# Fitting a minibinder to a helical face of ribulose-phosphate 3-epimerase

A cysteine marked the binding site, lying on a helix with an arginine one turn before it and a lysine one turn after. The target was ribulose-phosphate 3-epimerase from a candidate-phylum bacterium, possibly a single domain of it, and the binder was a 64-residue miniprotein.

Target sequence: MIIPGILEEKFEKAVERIVSVDGASSEIQIDIADGKLVEGKTFLNIEKLKSLNTKSTLSLHFMVKNPSKYLISSLMLSPFVTRIIPNVNTVITQVVSIRQLKCFIKTAKNIGYKVGVSLNYNQEPNIIGPLINKIDLVQFMSVVPGKQGNDFIPEVLEKIKRFKLTYPTIKTQIDGGVNTTNLTQVLKTGVDNVIIGSAIFNSENPRNKVLEFIKAAHGSTINN

Starting binder: MDKKKFKEILKEFREKYDDEDDDDEDADTYFLTDLIDYINKKYPKNFPEGKKFIPFAYEIYKKR

Every structure and every effect on binding described here came from computation, and none from measurement.

At the start, an acidic binder loop met target K65, N66, R99 and Q100. The binder's second helix lay against target S68, I72 and the stretch from R99 through C103 to N110, while its third helix reached target M76 and T82. Each variant was made from, and compared with, the best binder so far, called the baseline.

## The second helix and the cysteine face

The mutation Y30N lowered predicted affinity. The binder's tyrosine had rested against target R99, Q100 and C103, whereas the asparagine variant could not be placed reliably. A short amide probably could not replace the broad surface of the ring.

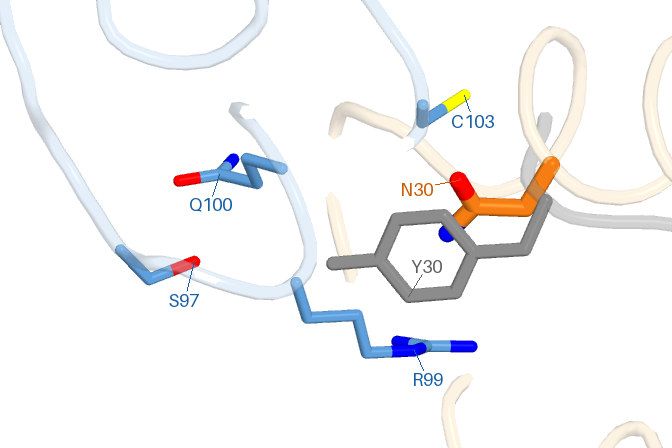
Y30N beside target S97, R99, Q100 and C103, with the old side chain in gray, the new one in orange and target residues in blue. Only one of the repeated predictions is pictured each time, with dashes for its possible hydrogen bonds; the text counts only contacts that most of the models share.

D23E/T33S was predicted to bind more tightly and became the baseline. Binder position 23 had no lasting target contact in either form. Serine at 33 kept the hydrogen bond to target T107 but gave up threonine's packing against C103, K106 and T107. Meanwhile, binder D24 gained a salt bridge to target R99, and binder D37 reached target K106 and N110. Removing a methyl group may have let the helix settle differently, although neither mutation was tested alone.

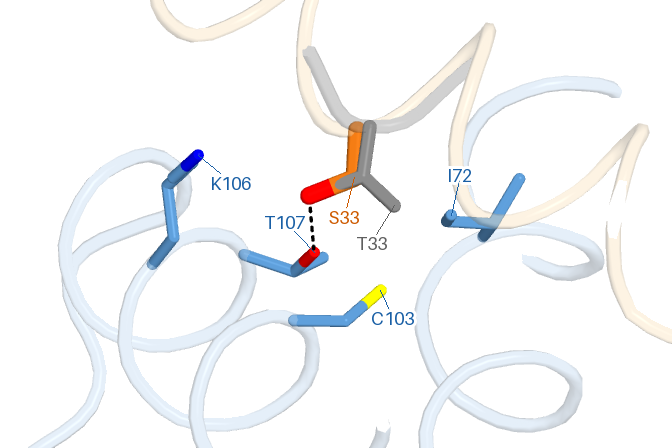
T33S among target I72, C103, K106 and T107.

With D34P, predicted affinity was far lower. The binder's aspartate had formed a salt bridge with target K106, and the variant had no dependable binding geometry. Proline lacks both the charge and the backbone NH that a helix uses for hydrogen bonding, so either loss could have contributed.

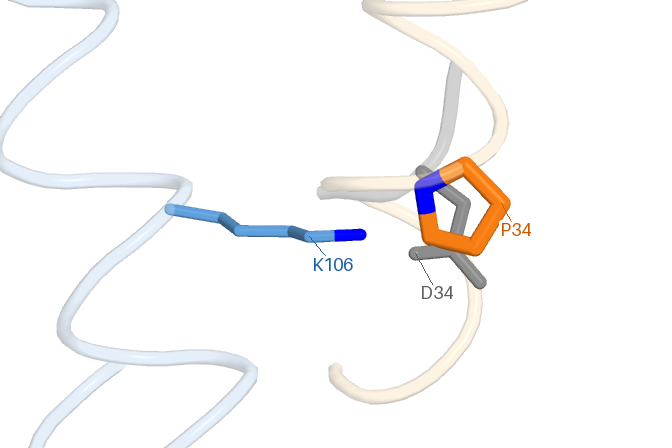
D34P opposite target K106.

## The start of the third helix

P48E outperformed the baseline in silico by a wide margin and was carried forward. The proline had made no consistent contact, but the glutamate lay against target R83 and formed a salt bridge with it. Binder I54 also gained packing on target M76, while binder F47 lost its contact with target N110. The likeliest explanation was that a flexible, acidic side chain could reach a positive charge that proline could not.

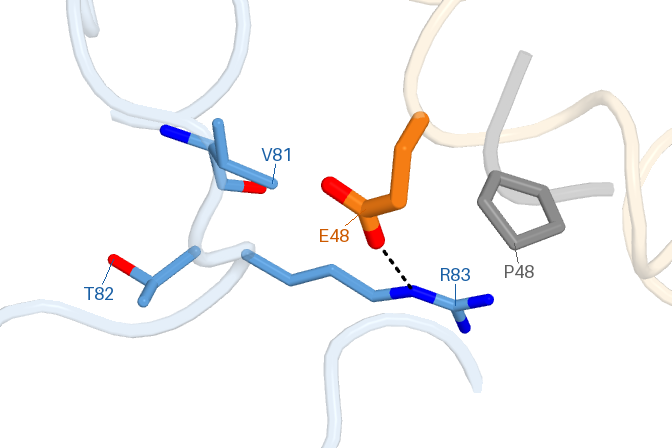
P48E near target V81, T82 and R83.

## The surfaces around target R99 and R83

Y30E was predicted to bind far more weakly. The glutamate formed a salt bridge with target R99 and still touched C103, but it lacked the tyrosine's packing on Q100. Binder D22 also lost its salt bridge to R99, and binder D26 let go of target N66. New contacts, including one between binder E25 and target K69, apparently did not make up for this rearrangement.

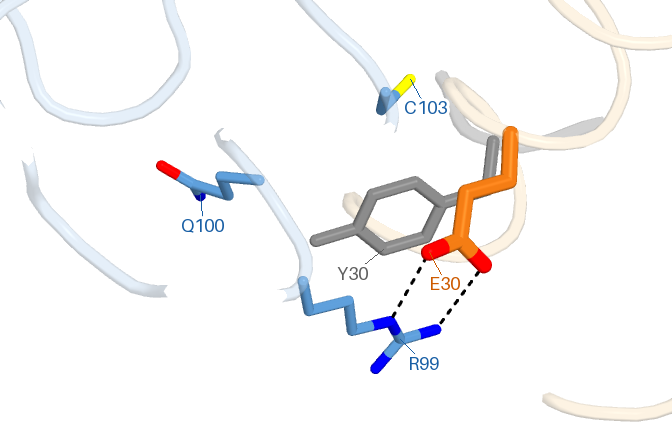
Y30E against target R99, Q100 and C103.

The pair D26Q/Y30W underperformed heavily in silico. Tryptophan covered the same target residues as tyrosine, while glutamine kept the hydrogen bond to target Q100 but lost the one to N66. Farther away, binder I54 came off target M76. The larger ring, the altered loop or both could have been responsible.

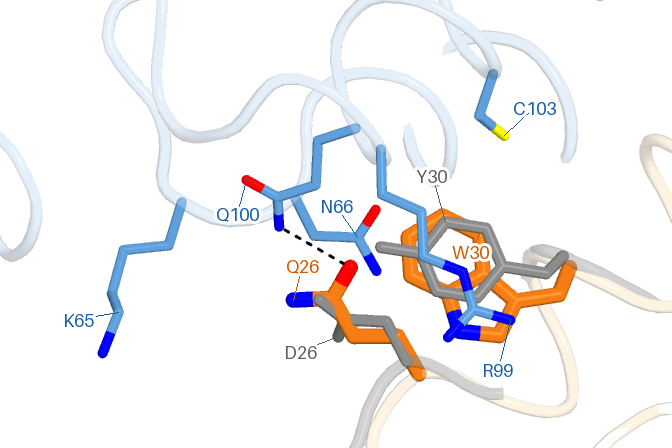
D26Q/Y30W with target K65, N66, R99, Q100 and C103.

For D22V/K51L, predicted affinity was higher, and both mutations joined the baseline. Valine gave up the salt bridge between binder position 22 and target R99. Leucine exchanged the lysine's hydrogen bond to the backbone of target T82 for packing against R83, and binder F47 returned to target N110. An arginine's hydrocarbon stem can suit a nonpolar neighbour, which may have helped, but the two mutations were not separated.

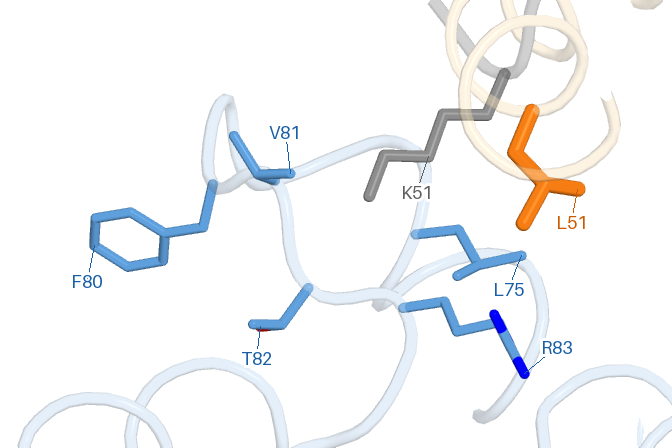
K51L beside target L75, F80, V81, T82 and R83.

Y30E/K63N underperformed this new baseline in silico. Binder position 63 had no persistent target contact before or after. The glutamate again traded packing on target Q100 for a salt bridge to R99, and binder D26 stopped packing on target N66. A new contact between binder K52 and target V81 did not appear to compensate.

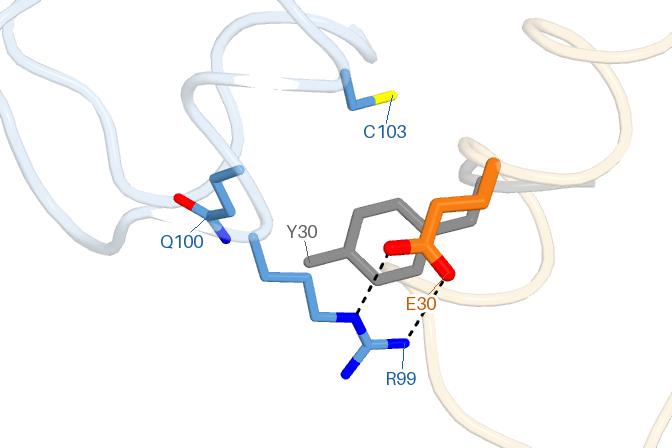
Y30E, from Y30E/K63N, with target R99, Q100 and C103.

Y30E/I39L left predicted affinity about unchanged, and the baseline was retained. The glutamate engaged only target R99, and binder position 39 held no steady contact as either isoleucine or leucine. Binder D24 lost its salt bridge to R99, and binder D26 and T29 lost packing on target N66. The contacts did not explain why these losses were tolerated.

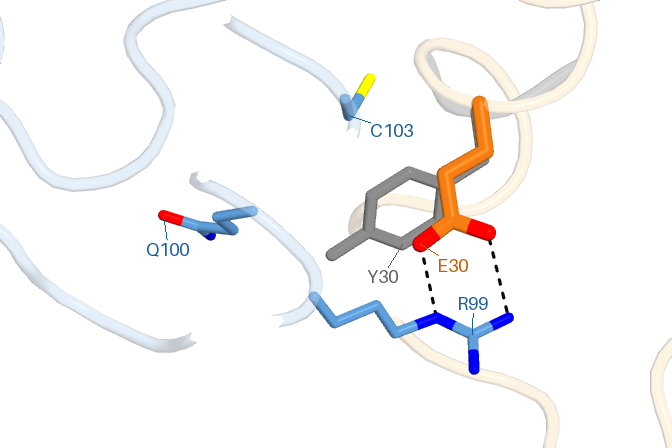
Y30E, from Y30E/I39L, with target R99, Q100 and C103.

The D21E/Y58S variant was predicted to bind more weakly. The longer acid at binder position 21 turned a glancing contact with target R99 into a salt bridge, but serine at 58 lost the tyrosine's packing on target M76. Uncovering the nonpolar methionine plausibly cost more than the charge pair returned.

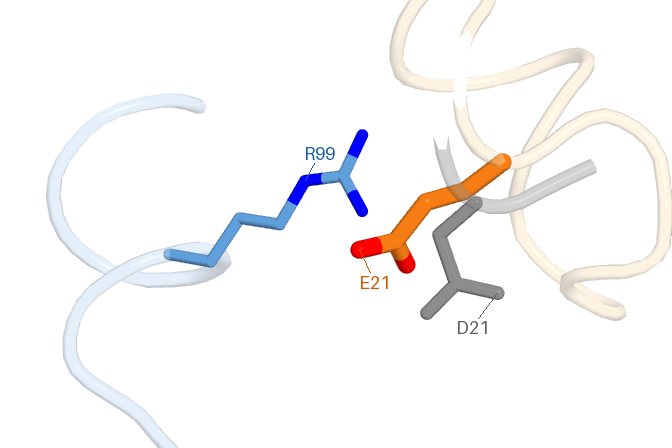
D21E next to target R99.

Y30E alone, now on the baseline containing D22V/K51L, gave a far lower predicted affinity. Binder E30 and D26 both paired with target R99, but packing on target N66 was lost, as was the salt bridge between binder E48 and target R83. Adding acids around one arginine seemed a poor substitute for the ring. The comparison also suggested that I39L, and to a lesser degree K63N, had offset the cost of Y30E by some indirect route.

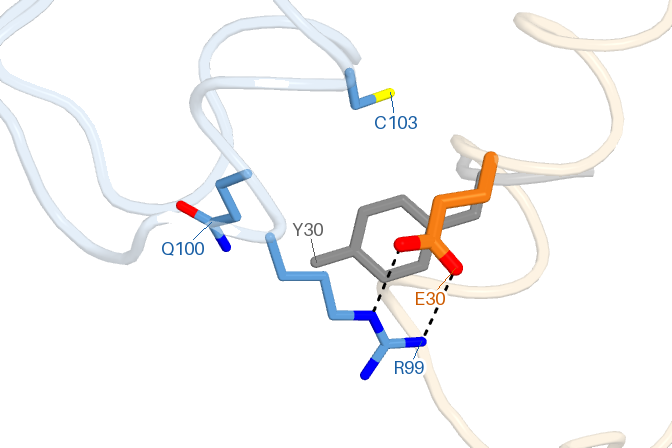
The single mutation Y30E with target R99, Q100 and C103.

## From target I72 and M76 to the helix bearing N110

T29Q/F47G greatly underperformed in silico. Binder T29 had hydrogen-bonded to target N66 and packed against N66 and S68, whereas the longer glutamine lay against K69 and I72. Glycine removed the contact between binder position 47 and target N110. Although binder N40 gained contacts with N110, target R83 lost its salt bridge to binder E48 and its packing with L51. Either mutation could have driven the decline.

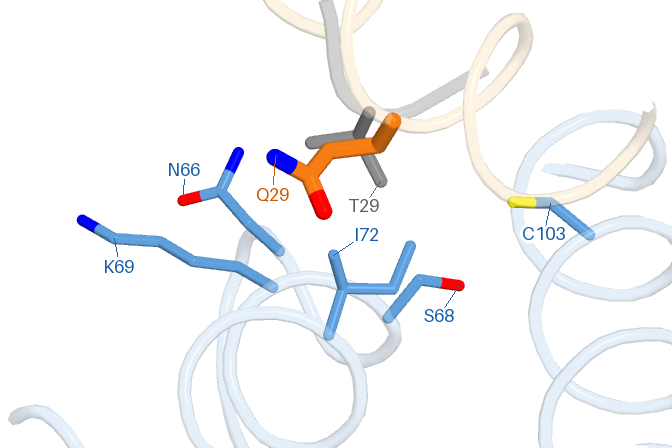
T29Q among target N66, S68, K69, I72 and C103.

With L51W/P55D, the binder was predicted to bind much more weakly. Tryptophan lay on target L75 and M76 instead of R83, and aspartate only grazed M76, where proline had packed. Binder F47 also left target N110. A bulky ring may have shifted the helix, and a carboxylate is generally a poor partner for methionine.

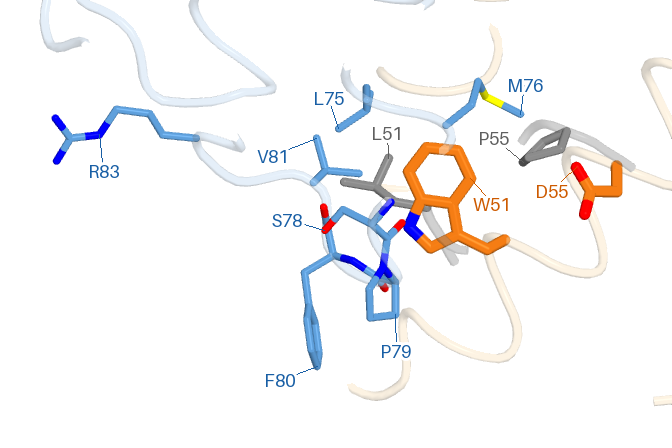
L51W/P55D near target L75, M76, S78, P79, F80, V81 and R83.

F47M lowered predicted affinity. Methionine still touched target N110, and binder N40 gained packing there, but binder E48 lost its salt bridge to target R83 and binder T29 its packing on target N66. The rigid phenyl ring may therefore have helped to position its neighbour E48.

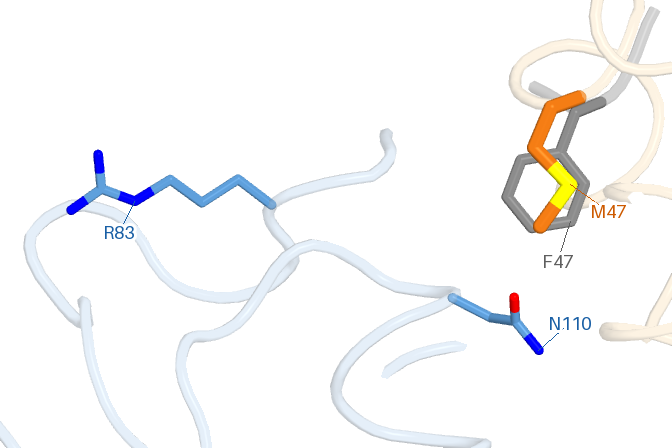
F47M with target R83 and N110.

L32Q/F47G underperformed the baseline in silico. Glutamine remained on target I72, setting a polar amide against a hydrocarbon side chain, and glycine again lost target N110. Binder D24 lost its salt bridge to target R99, and binder D26 and I54 stopped packing on target N66 and M76, respectively. Both mutations removed nonpolar surface, a plausible shared cause.

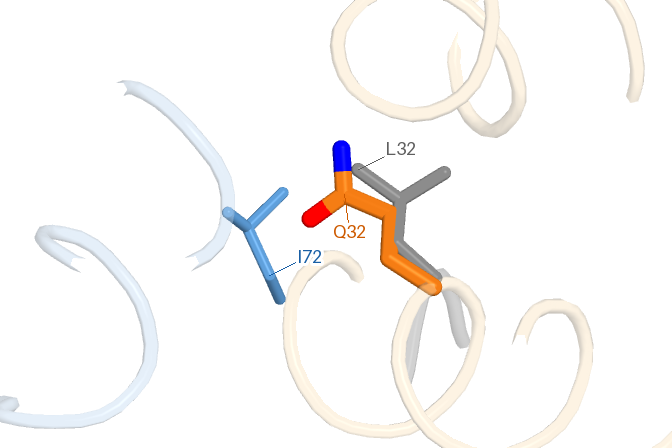
L32Q against target I72.

D21L/Y30Q was predicted to bind more weakly. Leucine gave up only a marginal contact with target R99, while glutamine kept C103 but lost R99 and Q100. Binder D26 replaced D24 as a salt-bridge partner of R99 and no longer packed on target N66. Loss of the ring was the likelier cause, though this variant did not isolate it.

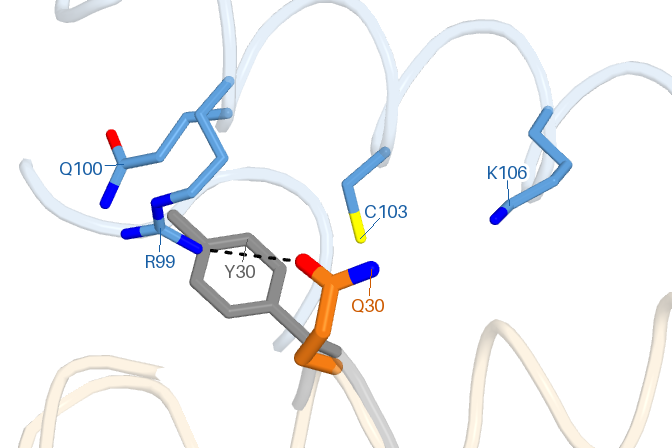
Y30Q beside target R99, Q100, C103 and K106.

## The whole interface

The best design carried D22V/D23E/T33S/P48E/K51L. It had a confidently modelled interface and was predicted to bind far more tightly than the starting binder.

Final binder: MDKKKFKEILKEFREKYDDEDVEDEDADTYFLSDLIDYINKKYPKNFEEGLKFIPFAYEIYKKR

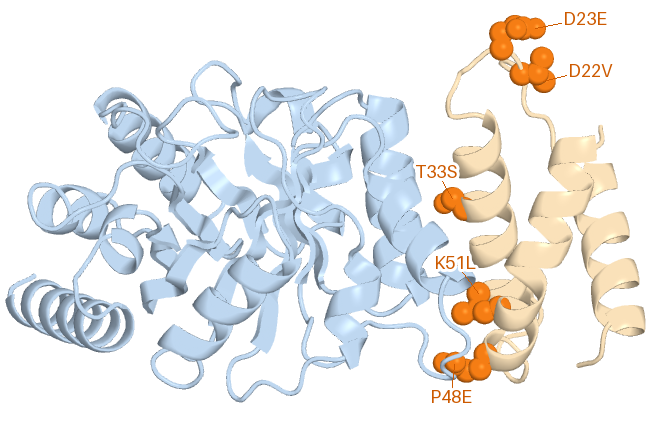
The final complex, with the target in pale blue, the binder in pale orange and side chains that differ from the start as orange spheres.

The predictions favored acids spread across the target's separate positive charges: binder D24 at target R99, D34 at K106 and E48 at R83. Of the retained mutations, only P48E was shown to improve the prediction by itself. Short polar side chains supplied the hydrogen bonds, with binder D26 and T29 at target N66, S33 at T107, and D37 and N40 at N110.

For packing, the predictions favored tyrosine at binder position 30, across target R99, Q100 and C103, and phenylalanine at 47, beside target N110. The best design also placed binder L32 on target I72 and L51 on R83, and covered target M76 with binder I54, P55 and Y58.

They disfavored proline at binder position 34, methionine at 47 and, in most settings, replacement of Y30, even when it added a salt bridge. Paired mutations argued more tentatively against glutamine at 26 or 29, glycine at 47, tryptophan at 51, and polar replacements for the residues covering target I72 and M76.